# Fitting a minibinder to a DUF4406 protein

How can a small helical protein grip a surface that mixes greasy side chains, charges of both signs and exposed backbone? Burying nonpolar groups is favorable, but each polar group taken out of water needs a new partner. That is the problem posed by this site on a DUF4406 domain-containing protein from Bacillota, approached here with an 83-residue minibinder.

Target sequence: MRIYISGAITGTNDYMQRFLKAEETLKNDYSVVNPAVVCSMLPINFTHSEYMDVCLVLLEKCDSIYMLKGWETSKGANIELTYAKNRKMNILYEENEDER

Starting binder: HLSPEEREALREAYREALPKLRAQAEALRDVLDRTERRYMRTWLRRLEAAIETGDLEDAERNHNLASNMVAFGIEKAEKLAAQ

The two are predicted to dock like this:
Amino acid sequence: MRIYISGAITGTNDYMQRFLKAEETLKNDYSVVNPAVVCSMLPINFTHSEYMDVCLVLLEKCDSIYMLKGWETSKGANIELTYAKNRKMNILYEENEDER
Amino acid sequence: HLSPEEREALREAYREALPKLRAQAEALRDVLDRTERRYMRTWLRRLEAAIETGDLEDAERNHNLASNMVAFGIEKAEKLAAQ
């Protein structure tokens, strides 16, 4: 199974730490696609739309999505979740110990 | 926009941070896997280049990426030590 990590990037300074932690957790059970790492290798002069185009192609190649805590405030993560729901992908959510 | 003085101060701050990040990466060599070490090396090389060219936006980007890898590596090391 191939899983895409989705979460807030823009406006946060710790996003890569959060994406790497999620990848470490998931790699025992999944082939992980970490878009934060992929985008970090692209030139800084890509527009936001161009970064998003790359991310959506990566997401298209996955059968599962993993939503990081805090995704609700991210436009990009919300677009990705909507895409995943329309595709009937397997959807997982990162949980804190205090969830529910 | 930053003044010339503010830009110079920021560039110097990144110049001071670079060797500290390199030392932290070396300290985490056995905790990070091969792929993680490769990303860290790439980001540190880009940080150095951005400092040299005065590209402070790219310096900030790569400084943040490298700092995040260090934080991730420290947490991973602490988790292993607690096991």

All structures and binding outcomes below come from computational prediction, not from measurement. Each step makes one substitution in the template, the best design up to that point.

## Step 1: R61S

Is predicted binding lower or higher after R61S? Much lower. In the template, Arg61 on the binder's third helix hydrogen-bonds to the backbone of target Cys39, Ser40 and Leu42 and rests against Ser40 and Ile44. With serine, no reliable bound arrangement emerges. Its short side chain probably cannot span the gap that arginine crosses.

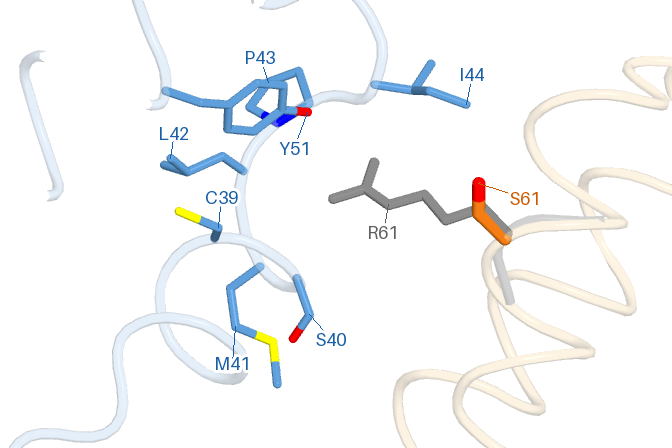
R61S laid onto the earlier design's pose near target Cys39, Ser40, Leu42 and Ile44, with the old side chain gray, the new one orange and target residues blue. Here and below, any dashes link polar atoms that lie close in one sampled model; some don't hold up in repeat predictions, and the text doesn't count them.

## Step 2: N68P

Does N68P bring about stronger predicted binding than the template's? No, it weakens sharply. Binder Asn68, in the third helix, hydrogen-bonds to the backbone of target Asn13, Met16 and Gln17 and lies against Asp14, Met16 and Gln17. The proline variant cannot be placed with confidence. Proline has no side-chain amide to make those bonds, and it may also distort the helix.

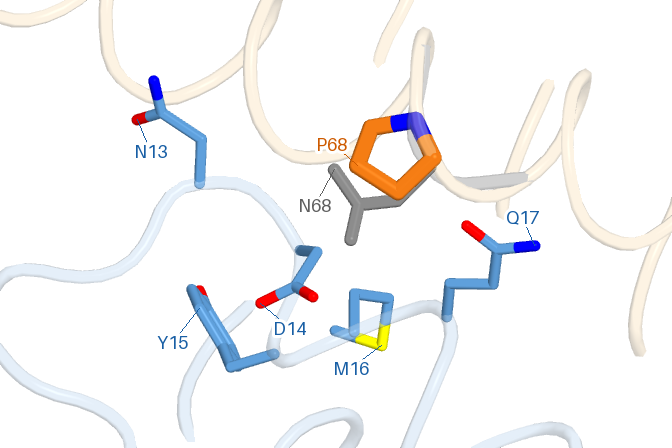
N68P beside target residues Asn13 to Gln17.

## Step 3: E75K

Would the E75K variant be preferred for engaging the target? No, the template is predicted to bind far better. Glu75, on the binder's third helix, leans on target Lys21 and forms a salt bridge with it. Lys75 hydrogen-bonds to target Gln17 instead, and binder Asn68 loses its bond to the Met16 backbone. A neutral partner seems poor compensation for the lost charge pair.

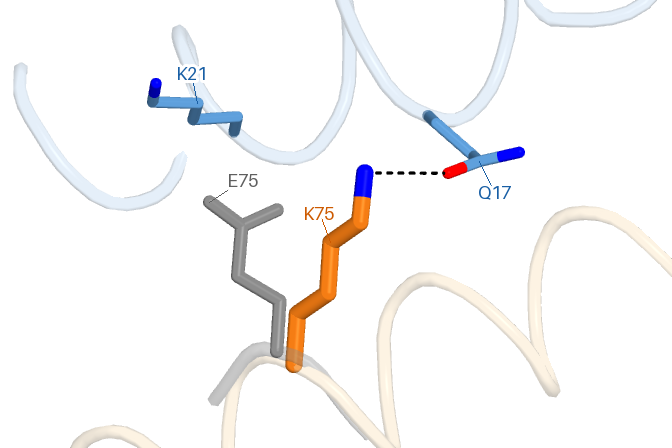
E75K with target Gln17 and Lys21.

## Step 4: F72I

What is the expected binding outcome of F72I? Probably a large loss. The ring of Phe72, on the binder's third helix, covers target Leu20, Lys21 and Glu24, while the isoleucine variant yields no dependable pose. Both residues are hydrophobic, so shape is the likely issue: a broad ring can lie across leucine and the carbon stems of charged residues better than a compact, branched chain can.

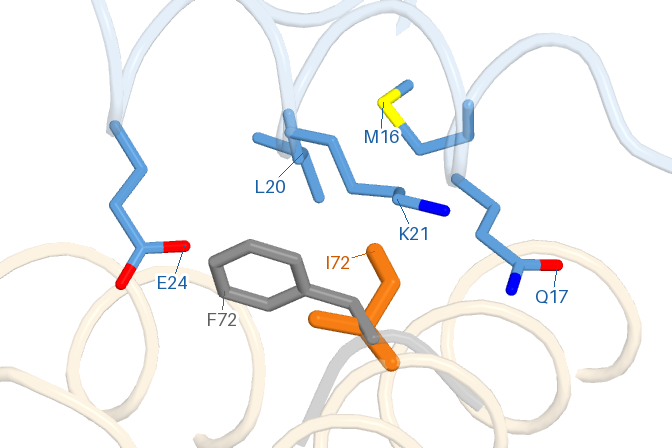
F72I near target Leu20, Lys21 and Glu24.

## Step 5: R61T

Does R61T lower or raise computed binding? It lowers it greatly. As with serine, the complex is too uncertain to read contacts from. Threonine offers a hydroxyl, but presumably too close to the binder's helix to replace Arg61's bonds to the target backbone around Ser40.

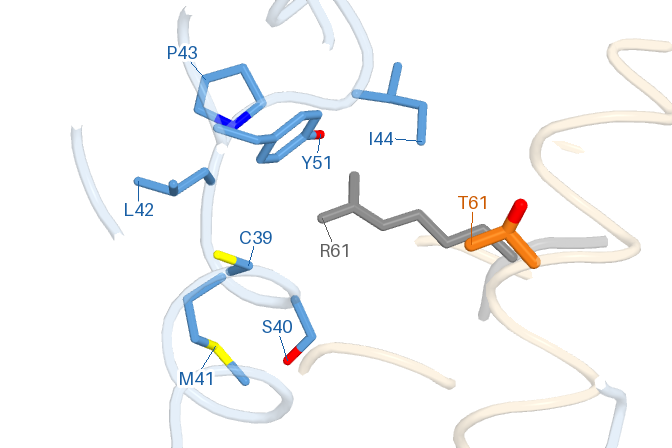
R61T near target Cys39, Ser40, Leu42 and Ile44.

## Step 6: I51V

Does I51V strengthen modelled binding? No, it roughly matches the template's. Neither isoleucine nor valine at this position in the binder's second helix keeps steady contact with the target, so trimming a carbon plausibly goes unnoticed at the interface. The template keeps Ile51.

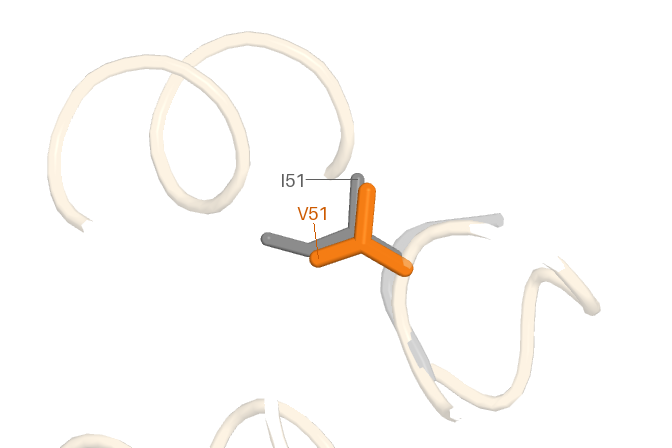
I51V, with no target residue close enough to be drawn.

## Step 7: N68Q

Would N68Q be preferred over the template? Yes, it is predicted to bind better, and it becomes the new template. Like asparagine, binder Gln68 lies against target Asp14, Met16 and Gln17, but its backbone partners are now Tyr15 and Met16 rather than Asn13, Met16 and Gln17. The longer amide may suit the distance better.

Other contacts shift too. Binder Tyr39 leaves target Met41, settles on Leu20 and hydrogen-bonds to Glu23. Binder Trp43 and Glu75 stop packing against Ser40 and Lys21, respectively. The gain may partly reflect this wider adjustment.

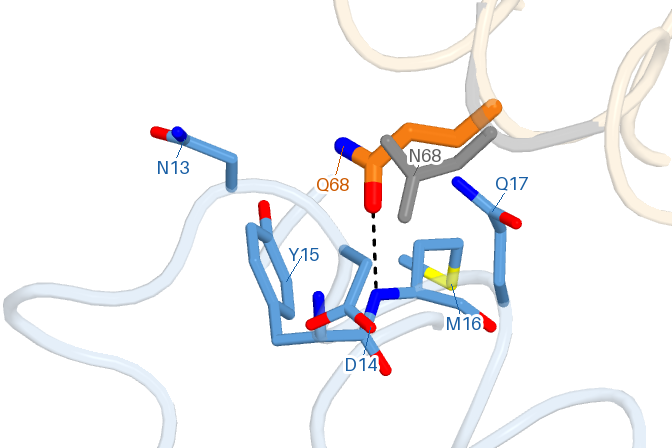
N68Q alongside target residues Asn13 to Gln17.

## Step 8: D58L

What is D58L expected to do to binding? Probably diminish it greatly. Aspartate and leucine at this position in the binder's third helix both merely graze target Ile44, so the greasier residue gains no real packing. Elsewhere, binder Tyr39 loses its bond to Glu23, and Gln68 and Ala71 stop resting on Gln17, although Gln68 and Glu75 gain hydrogen bonds to that residue. The local contacts do not explain so large a drop.

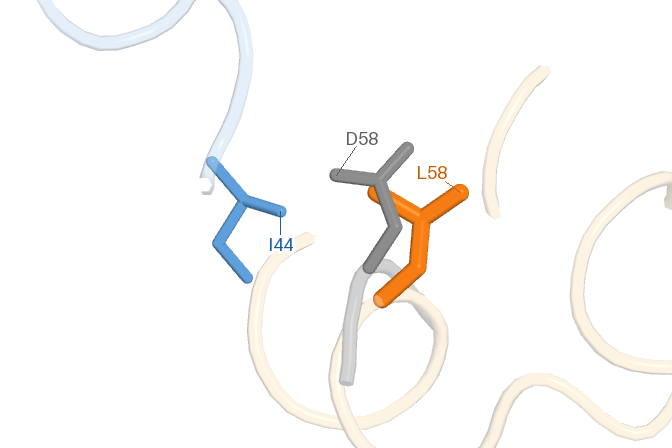
D58L next to target Ile44.

## Step 9: D58E

Is predicted binding lower or higher after D58E? Lower, though less severely than with leucine. Glutamate also only brushes target Ile44. Binder Arg61 gains bonds to the Cys39 and Ser40 backbone, but Arg46 loses its bond to the Met41 backbone, and Tyr39 loses its bond to Glu23. Keeping the charge is not enough, which suggests that aspartate's short acidic side chain has an indirect role.

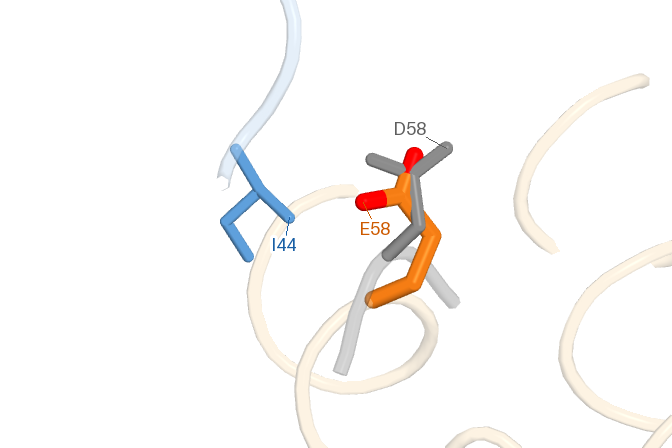
D58E next to target Ile44.

## Step 10: K76D

Does K76D give stronger computed binding? No, binding weakens. Lys76, on the binder's third helix, lies against target Glu24 and forms a salt bridge with it, despite the like charge of target Lys27 nearby. Aspartate replaces that attraction with two neighboring negative charges, and the salt bridge from binder Glu75 to Lys21 also disappears. Losing the lysine's pairing is a likely cause.

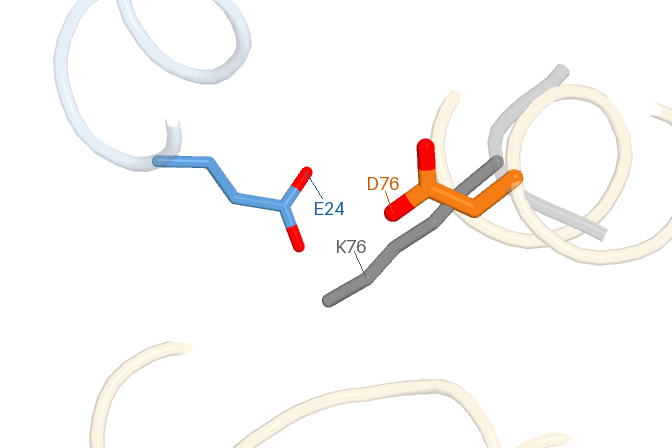
K76D with target Glu24.

## Step 11: Q68V

Would Q68V be the better choice for engaging the target? No, the template is predicted to bind better. Binder Val68 still touches target Met16 but gives up glutamine's packing on Asp14 and Gln17 and its bonds to the Tyr15 and Met16 backbone. Binder Ala71 also loses contact with Gln17. Together with the proline result, this suggests that the exposed backbone calls for a polar partner.

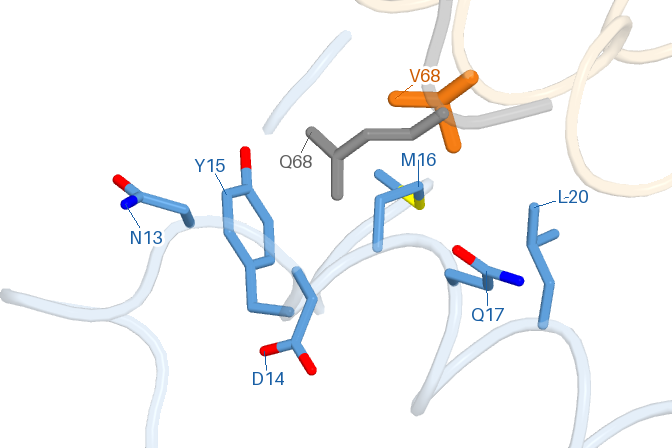
Q68V near target Asp14, Tyr15, Met16 and Gln17.

## Step 12: R61K

What is the expected binding outcome of R61K? Probably much weaker binding. In the current template, binder Arg61 hydrogen-bonds to the backbone of target Leu42 and rests on Ile44. Lysine keeps both interactions and adds a backbone bond and packing at Ser40, so the contacts do not account for the loss. Arginine's flat guanidinium group may supply a geometry that positive charge and length alone cannot.

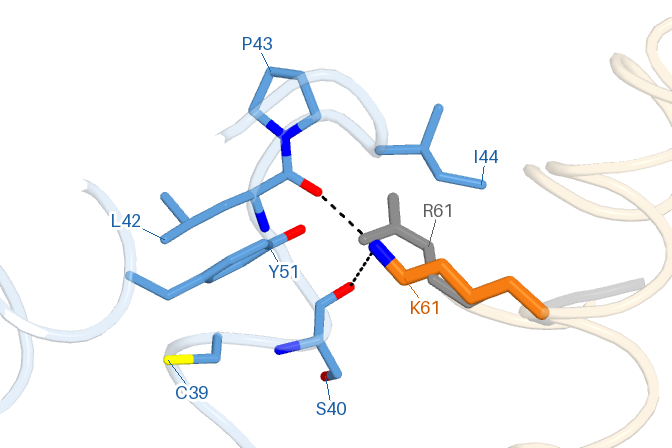
R61K near target Ser40, Leu42 and Ile44.

## Step 13: K79E

Is modelled binding lower or higher after K79E? Lower. Lys79, late in the binder's third helix, has no lasting target contact, and glutamate only skims target Lys21 without forming a salt bridge. Binder Tyr39 loses its bond to Glu23 and Gln68 its packing on Gln17, while Arg61 gains a bond to the Cys39 backbone. These scattered changes leave the cause unclear.

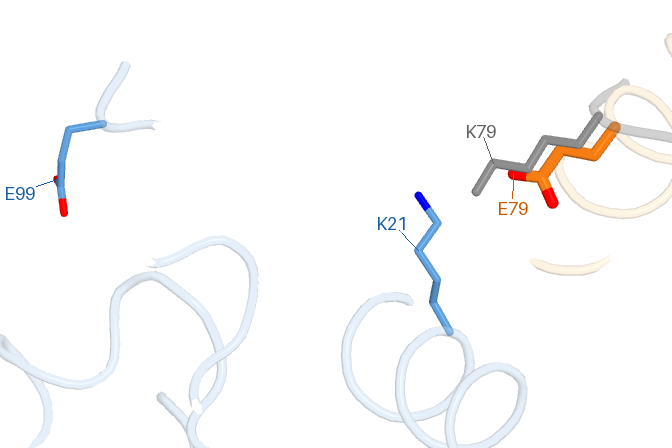
K79E with target Lys21 and Glu99.

## Step 14: R61Q

Does R61Q bring about stronger predicted binding? No, it weakens, though less than with serine, threonine or lysine. Binder Gln61 stays against target Ile44 but lacks arginine's bond to the Leu42 backbone. That bond cannot be the whole explanation, since lysine keeps it and fares worse.

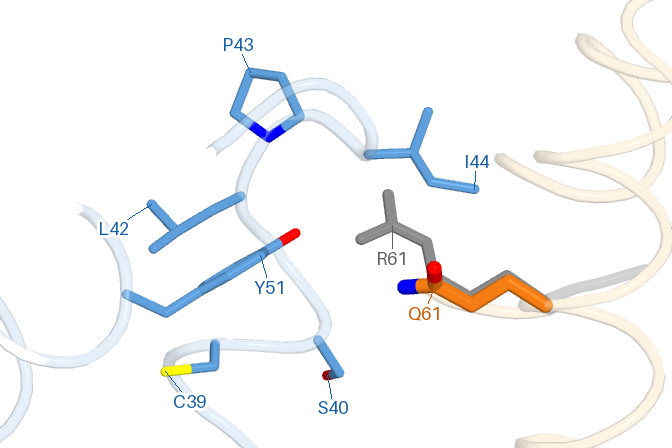
R61Q near target Ser40, Leu42 and Ile44.

## Step 15: K76S

Would the K76S variant be preferred? No, the template is expected to bind far better. Binder Ser76 hardly reaches target Glu24, so lysine's salt bridge and packing both go. Binder Tyr39 also moves from Leu20 and Glu23 back to Met41. Serine fares worse than aspartate despite bringing no repulsion. The missing lysine is thus the likely shared cause, though it does not explain their order.

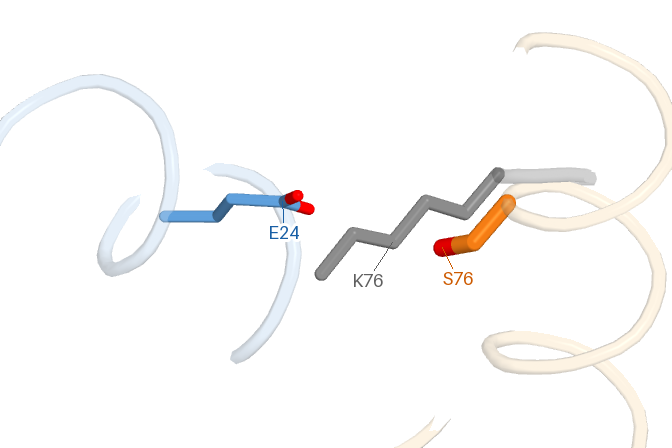
K76S with target Glu24.

## Step 16: R61V

What binding outcome is expected of R61V? Probably a steep decline. Binder Val61 keeps contact with target Ile44, but its nonpolar side chain cannot hydrogen-bond to the Leu42 backbone. Binder Tyr39 also loses its bond to Glu23. Covering Ile44 appears insufficient, and the substitutions at position 61 together point to a preference for arginine itself.

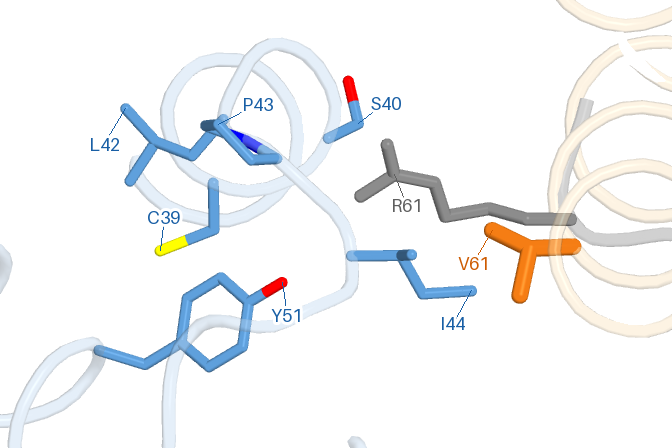
R61V near target Ser40, Leu42 and Ile44.

## Step 17: M69G

Is predicted binding lower or higher after M69G? Neither; it is essentially the same. Met69, on the binder's third helix, rests on target Leu20, which glycine scarcely touches, and binder Gln68 loses its packing on Gln17. The tolerance may arise because binder Tyr39 and Phe72 also cover Leu20. The template keeps Met69.

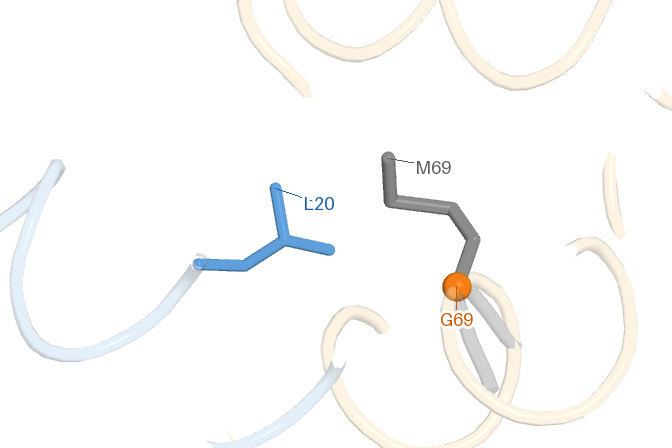
M69G beside target Leu20.

## Step 18: E36Q

Does E36Q produce stronger computed binding than the template's? Yes, and the substitution is carried forward. Glu36, on the binder's second helix, holds a negative charge close to that of target Glu24. Glutamine is similar in size but neutral, and it hydrogen-bonds to Glu24. Turning a repulsion into an attraction probably explains the gain. Binder Gln68 also adds a bond to the Gln17 backbone, although binder Asp33 now sits near Glu24's like charge.

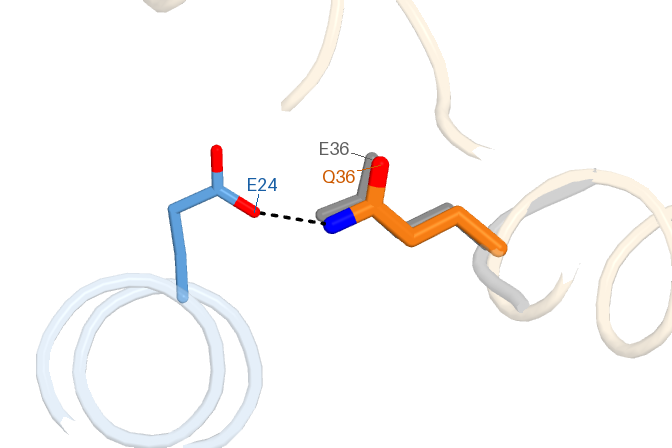
E36Q with target Glu24.

## Step 19: R46Y

Would R46Y be preferred over the template? Yes, it is predicted to bind better, and it is retained. Arg46, on the binder's second helix, hydrogen-bonds to the backbone of target Ser40 and Met41 and lies against Met41. Tyrosine keeps only the packing. Binder Trp43 loses its contact with Met41, while Gln68 gains packing and a backbone bond at Asn13. An aromatic ring may suit methionine's polarizable side chain well enough to outweigh the lost bonds, though the change at Gln68 could contribute.

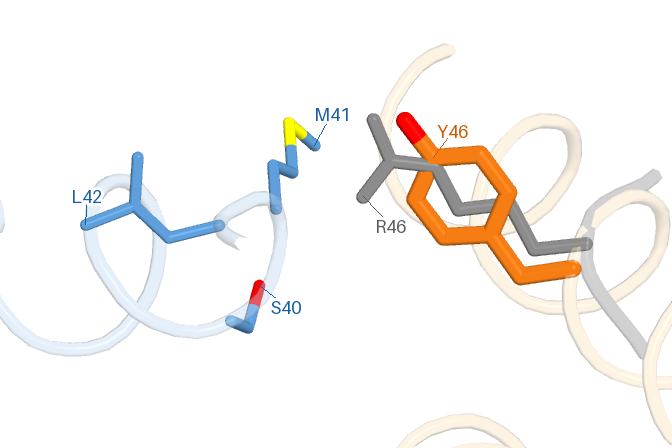
R46Y near target Ser40, Met41 and Leu42.

## What this target wants from a binder

The best design combines N68Q, E36Q and R46Y. It is predicted to bind far better than the starting binder, with a confidently modelled interface.

Final binder: HLSPEEREALREAYREALPKLRAQAEALRDVLDRTQRRYMRTWLRYLEAAIETGDLEDAERNHNLASQMVAFGIEKAEKLAAQ

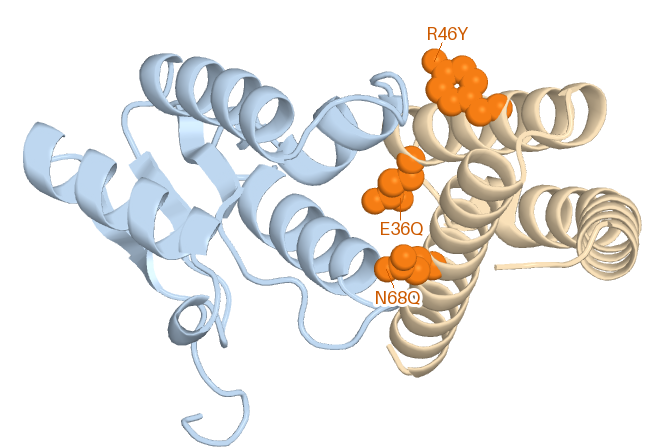
The whole final complex, with the target pale blue, the binder pale orange and the side chains that differ from the start as orange spheres.

The predictions favor particular polar partners for the target's exposed backbone: arginine at binder position 61 for Leu42, and an amide at 68, preferably glutamine, for the stretch from Asn13 to Gln17. They favor aromatic rings at 72, over target Leu20, Lys21 and Glu24, and at 46, against Met41. Around the target's charges, they favor Glu75 opposite Lys21, and Lys76 and neutral Gln36 opposite Glu24.

Binder Tyr39, Thr42, Trp43 and Leu65 supply further packing, and Asp33 pairs with target Lys27, but no step tests these positions. Positions 51 and 69 tolerate the smaller residues tried.

The predictions argue against replacing Arg61, even with lysine, and against proline or valine at 68, isoleucine at 72, an acid at 36, or giving up the salt bridges at 75 and 76. They also favor keeping Asp58 and Lys79, which make little or no direct contact yet fare better than the replacements tried.